# A nanobody against an archaeal RNase P protein

A tyrosine sits in a loop of ribonuclease P protein component 4, our archaeal target, and the starting nanobody gathers residues from all three CDRs around it. Nearby lie hydrophobic strands and several charged side chains. All structures and effects here come from a prediction model and may not reflect real binding.

The target: MAKKRITNREARRIAQARMARLLDLAAIEVREGREERSRRYVTLARSIGMRTKTPMLKDRPYCKKCMIALIPGHNCRIRLRSDRVVVHCLSCGSVRRIPYLREKRGEQNGQEKETGTDRKRQRPQANNTHR

The starting nanobody: QVQLQESGGGLVQPGGSLRLSCAASGRISSISAGSWFRQAPGKEREFVAVANWSGDTIFYADSVQGRFTVSRDDAKNTVYLQMNSLKPEDTAVYYCAILGRDSYGRPVKYWGQGTQVTVSS

Numbering is sequential along each chain, with no antibody scheme, which makes that tyrosine the target's Y100. Mutations are always in the nanobody, and each round is compared with the running best.

## CDR2 and the target's strands

Does N52F+I58T+V108L send binding up, down or nowhere? The prediction is about flat. In CDR2, F52 packs on the target's V85 and I98 but gives up asparagine's hydrogen bond to the P99 backbone, while T58 loosens its hold on target K58 and D59. In CDR3, L108 gains a backbone hydrogen bond to target Y100. Gains and losses may cancel, and the starting design stays.

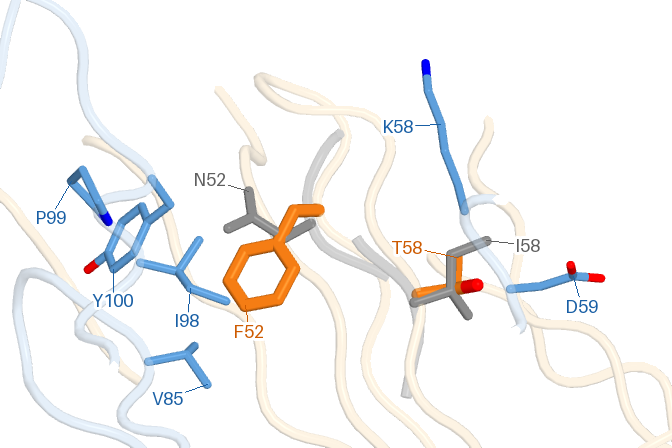
N52F and I58T near target K58, V85, I98 and Y100, with old side chains gray, new ones orange and the target blue. Only one of the repeated predictions is pictured each time, with dashes for its possible hydrogen bonds; the text follows the consensus of the predictions, so the two can differ.

Is G55D+V108Y a better binder, a worse one or an equivalent? Roughly equivalent, the model says, so it is not kept. D55 adds a salt bridge to target R96 and contact with I98, and Y108 bonds through its backbone to target Y100. But the pose shifts and the nanobody's D56 loses its salt bridge to target K58, perhaps an even trade.

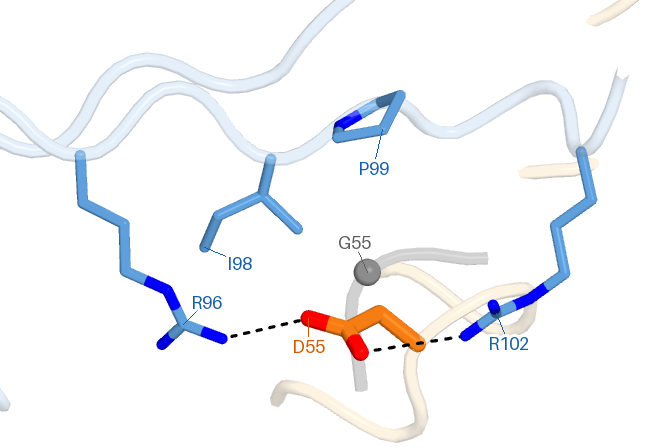
G55D with target R96, I98, P99 and R102.

Should we worry about F59H+G105N? Yes, predicted binding is far worse, and the model finds no convincing way to dock it. F59 in CDR2 had rested on the target's P61, P72, I78 and V87, a greasy patch ill suited to polar histidine. G105 in CDR3 scarcely reached the target. That makes F59H the likelier cause, though neither is tested alone.

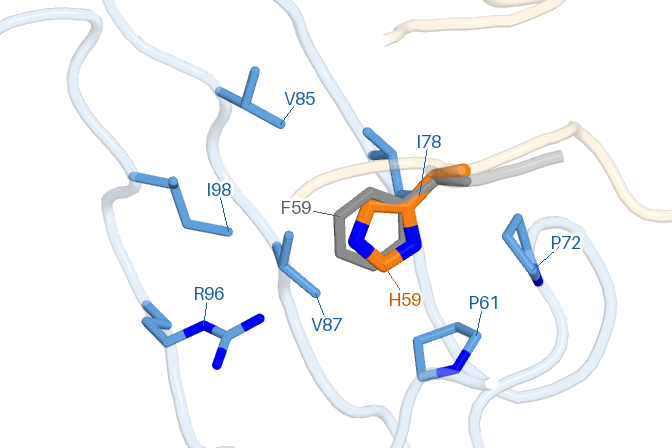
F59H among target P61, P72, I78 and V87.

## Around the tyrosine loop and the target's K58

Is R101I+K109R positive, negative or neutral for affinity? Negative, by prediction. Both sit in CDR3. R109 keeps lysine's hydrogen bond to the target's L80 backbone. I101 still touches target L101 but cannot form arginine's salt bridge to E103, which may explain the drop.

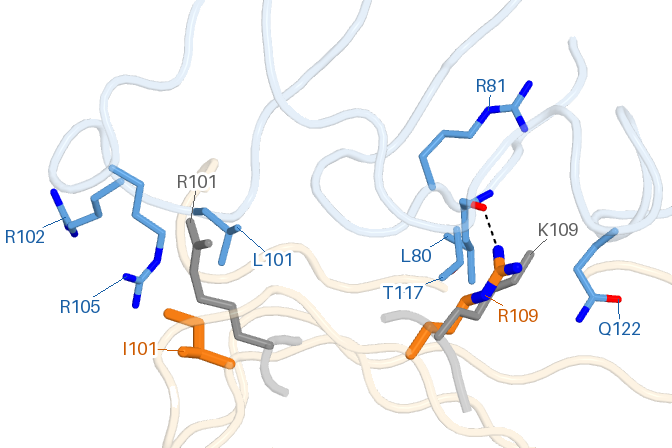
R101I and K109R with target L80, R81, L101 and R102.

Which way does binding move after D56N? Down, in the model. This CDR2 residue still meets the target's K58, but a neutral hydrogen bond replaces the salt bridge, and the nanobody's S54 loses its backbone bond to target R102. A negative charge seems the better match for the lysine.

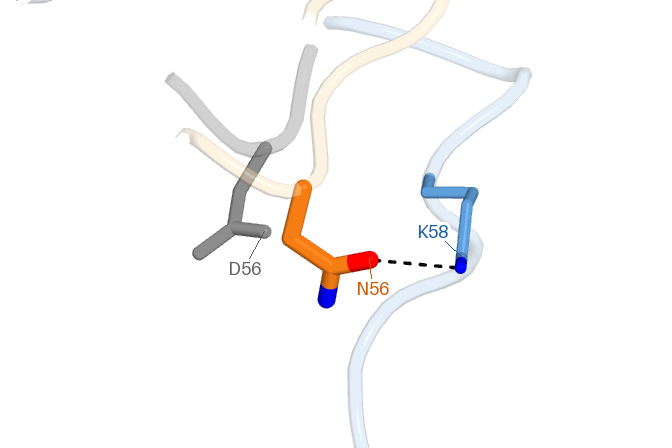
D56N beside target K58.

How does S32K compare with the running best? It is a worse predicted binder. The small CDR1 serine lay against target Y100 and hydrogen-bonded to its backbone, whereas lysine only grazes it. The long, charged chain probably cannot place a polar group so close in.

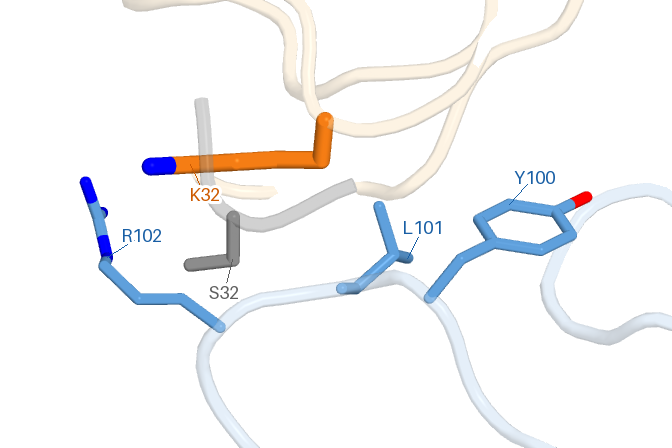
S32K near target Y100, L101 and R102.

Is K109I cause for concern? No, it is predicted to improve binding, and it becomes the running best. Lysine's hydrogen bond to the target's L80 backbone gives way to isoleucine packing along L80, R81 and S82. The branched hydrophobic side chain apparently gains more by covering this strand than the bond was worth.

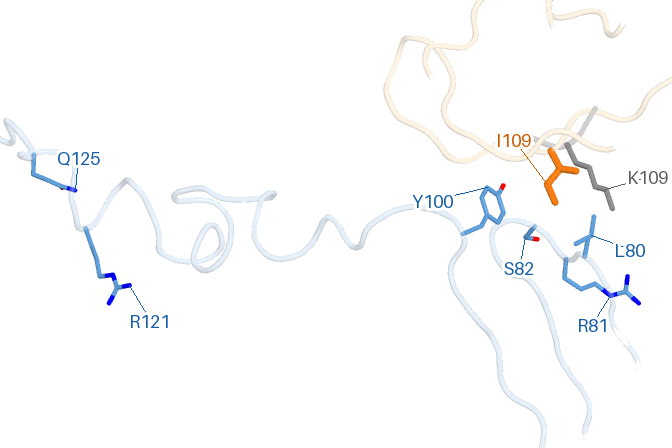
K109I alongside target L80, R81 and S82.

How does W53D+Y104S+I109K rate for affinity? Strongly negative, the model predicts. Restoring K109 undoes the packing just gained. Neither W53 in CDR2 nor Y104 in CDR3 had a steady contact, yet the pose moves, and the nanobody's S32 and N52 lose their bonds to the target's Y100 and P99 backbones. The two aromatics may help shape their loops.

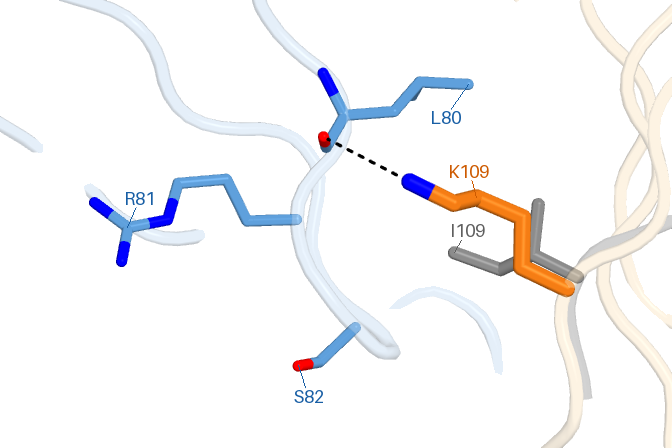
I109K by target L80, R81 and S82, with the old binder laid onto the new pose.

Up, down or flat after S35T+R101H? Far down, by prediction. Position 35 in CDR1 just brushes target L80 either way. Histidine keeps the contact with target L101 but loses the hydrogen bond that arginine now makes to the R102 backbone, and the nanobody's S54 loses its bond to target Y100. Histidine may be too short, though S35T could share the blame.

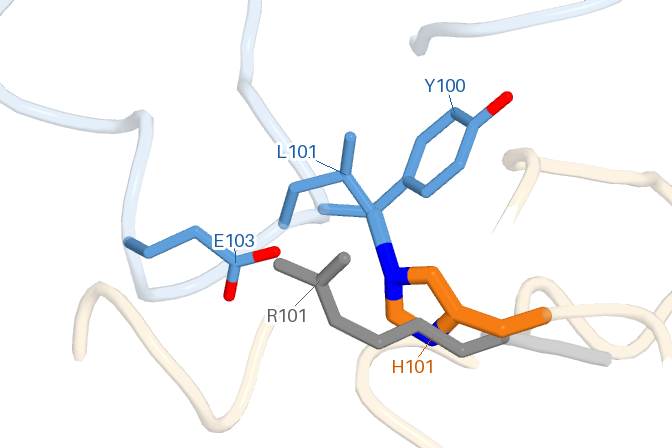
R101H near target Y100, L101 and E103, with the old binder laid onto the new pose.

Does N52D make a better, worse or equivalent binder? A far worse one, in the model. Asparagine packed on target Y100 and donated a hydrogen bond to the P99 backbone. Aspartate cannot donate that bond and keeps no steady contact, and the nanobody's S32 also loses its bond to Y100. Since F52 was tolerated earlier without the P99 bond, the likelier trouble is a charge in a largely hydrophobic spot.

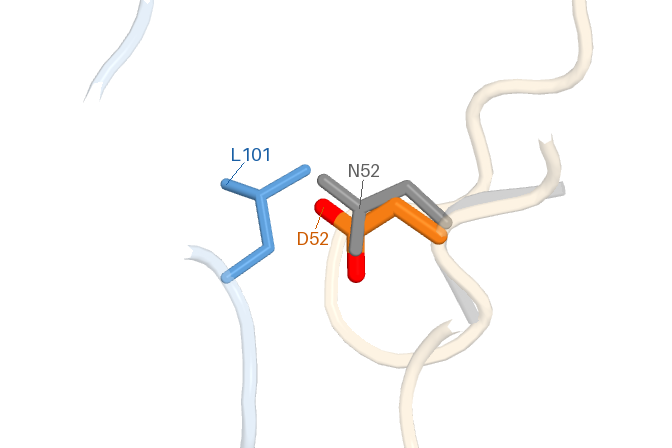
N52D with target L101, with the old binder laid onto the new pose.

Should D56T+A97G+R101I make us nervous? Yes, predicted binding falls sharply, and no reliable complex emerges. D56 had touched target K58, R101 had held target L101 and R102, and A97, at the base of CDR3, lay just within reach of target L80. Positions 56 and 101 have both featured in earlier losses, but the contributions cannot be separated here.

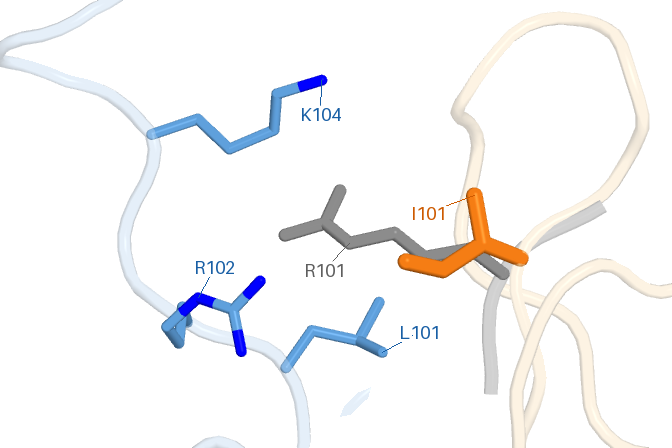
R101I near target L101, R102 and K104, with the variant laid onto the earlier design's pose.

## CDR3 and the rim of the site

Positive, negative or neutral for G55E+P107G? Positive, the model expects, and the pair joins K109I in the running best. Glutamate gives CDR2 a side chain that lies across the target's I98 and P99. G107 gives up proline's packing on target D83 and L101, but may let CDR3 settle differently as the pose shifts. Either could be responsible.

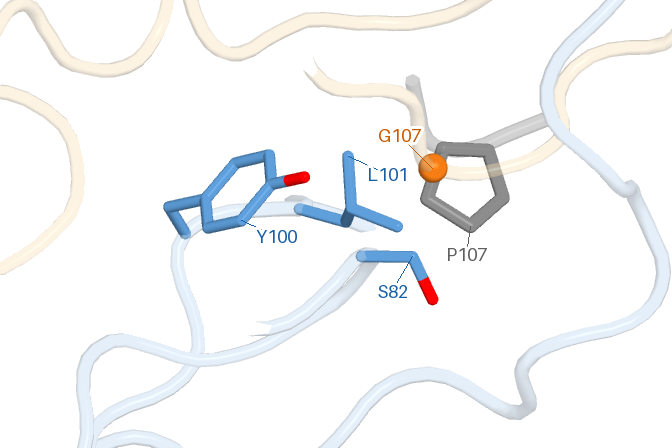
P107G near target S82, Y100 and L101, with the old binder laid onto the new pose.

Where does A97V+S103Y take binding? It stays about level in the prediction, so neither is kept. The larger V97 reaches target L80, but the nanobody's framework W111 loses that same leucine, so one contact seems to replace another. Y103 in CDR3, like the serine before it, finds no steady partner.

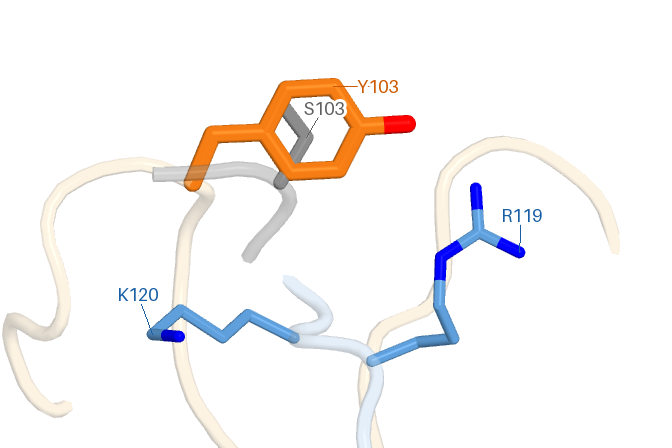
S103Y with target R119 and K120, with the old binder laid onto the new pose.

Better, worse or equivalent with R101L? Predicted binding is far worse. Arginine packed on target L101 and bonded to the R102 backbone, while leucine moves over to target Y100. The nanobody's G100 gains a backbone bond to that tyrosine, but its A33, N52 and S54 all lose their packing on it. This lone mutation suggests that arginine's reach and polar tip help hold the pose.

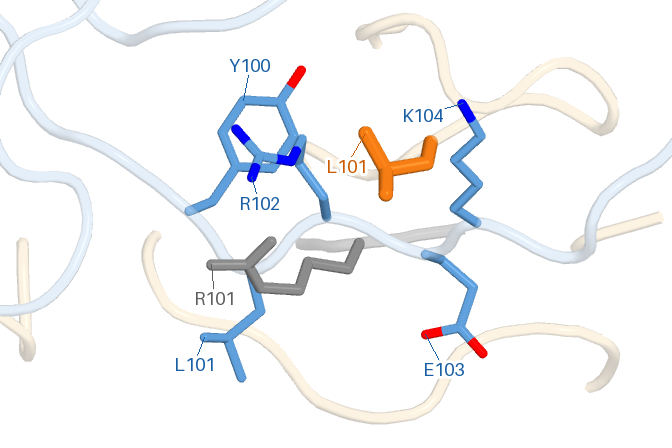
R101L beside target Y100, L101, R102 and E103, with the old binder laid onto the new pose.

Is there reason to fear S30R? No, it seems to leave predicted binding about where it was, and the running best stands. The pose shifts, but neither serine nor arginine makes a steady contact from this CDR1 position.

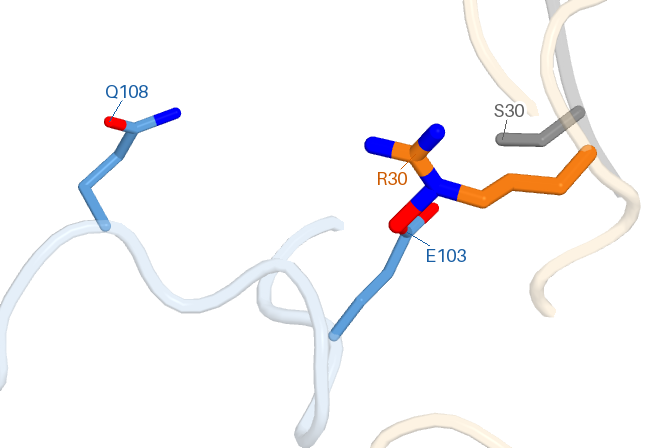
S30R with target E103 and Q108.

## CDR1 and CDR2 beside the tyrosine

What is the verdict on S54P+D56N+R101L? Strongly negative for predicted affinity, with no trustworthy docking. D56N and R101L, which remove links to the target's K58 and R102, have each hurt alone. Proline also stiffens CDR2 where serine touched target Y100 and R102, but its own effect is unknown.

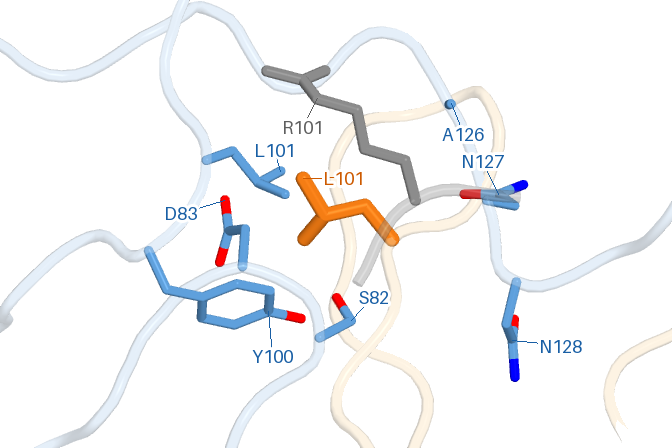
R101L near target S82, D83, Y100 and L101, with the variant laid onto the earlier design's pose.

Does binding rise, fall or hold after E55R+R106K+V108G? It roughly holds in the model, and the running best is unchanged. R55 covers the target's I98 and P99 as glutamate did, hinting that the hydrocarbon stem matters more than the charge. Position 106 in CDR3 stays out of steady contact, and G108 keeps a backbone bond to target Y100 while losing one to S82.

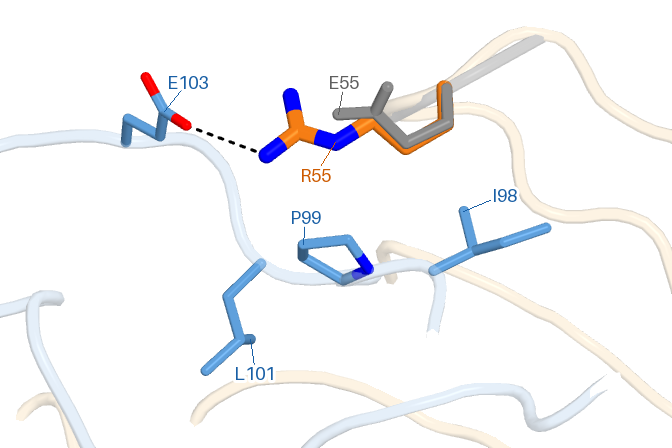
E55R by target I98, P99, L101 and E103, with the old binder laid onto the new pose.

How does S32N+N52I+S54N measure up? It is a better predicted binder and becomes the running best. N32 preserves serine's packing and hydrogen bond at target Y100, while N54 eases away from Y100 and R102. I52 trades the bond to the target's P99 backbone for packing across V85, I98 and Y100. That hydrophobic fit is a plausible source of the gain, though the mutations are not tested separately.

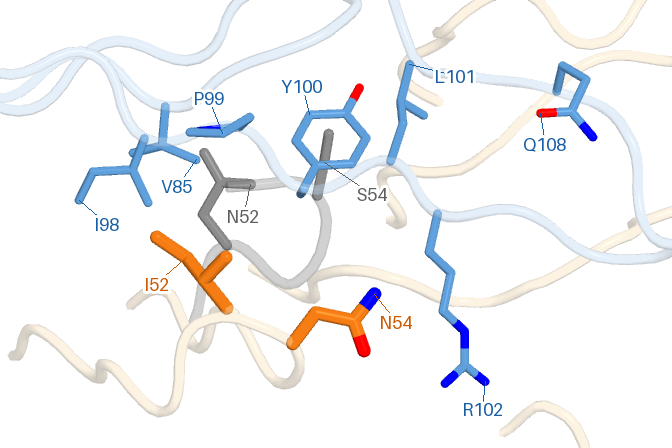
N52I and S54N among target V85, I98, P99, Y100 and R102.

## What this target wants

The best design overall carries S32N+N52I+S54N+G55E+P107G+K109I. It is predicted to bind far better than the start, with a confidently modelled interface.

Its sequence: QVQLQESGGGLVQPGGSLRLSCAASGRISSINAGSWFRQAPGKEREFVAVAIWNEDTIFYADSVQGRFTVSRDDAKNTVYLQMNSLKPEDTAVYYCAILGRDSYGRGVIYWGQGTQVTVSS

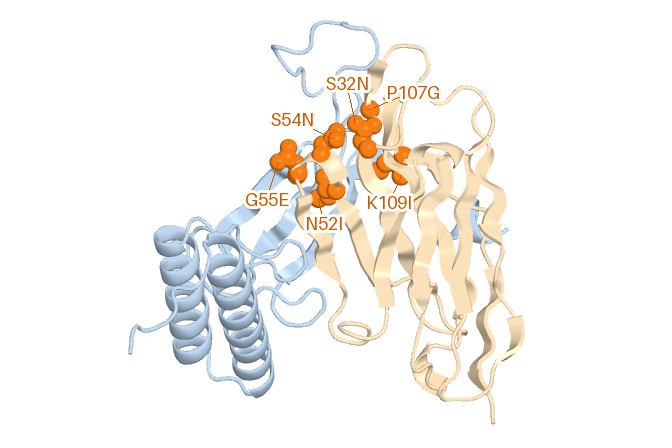
The final complex, with the target pale blue, the nanobody pale orange and side chains that differ from the start as orange spheres.

The predictions favor a hydrophobic core. The nanobody's I109 covers target L80 to S82, with F37, L99 and W111 also meeting L80. Isoleucine at 52 spans target V85, I98 and Y100, while F59 and F47 cover the patch around target P72 and I78. A long side chain at 55 can lie on target I98, apparently with either charge.

Around that core, they favor a compact polar residue at 32 to bond with the target's Y100 backbone, aspartate at 56 facing target K58, and arginine at 101 beside target L101. The framework's D62 pairs with target R31 in the final model, though no round tests it.

The predictions argue against aspartate at 52, lysine at 32, asparagine at 56 and probably histidine at 59. Every variant that replaces R101 also fares worse. Larger side chains at 30 and 103, which find no steady partner on the target, bring no evident gain.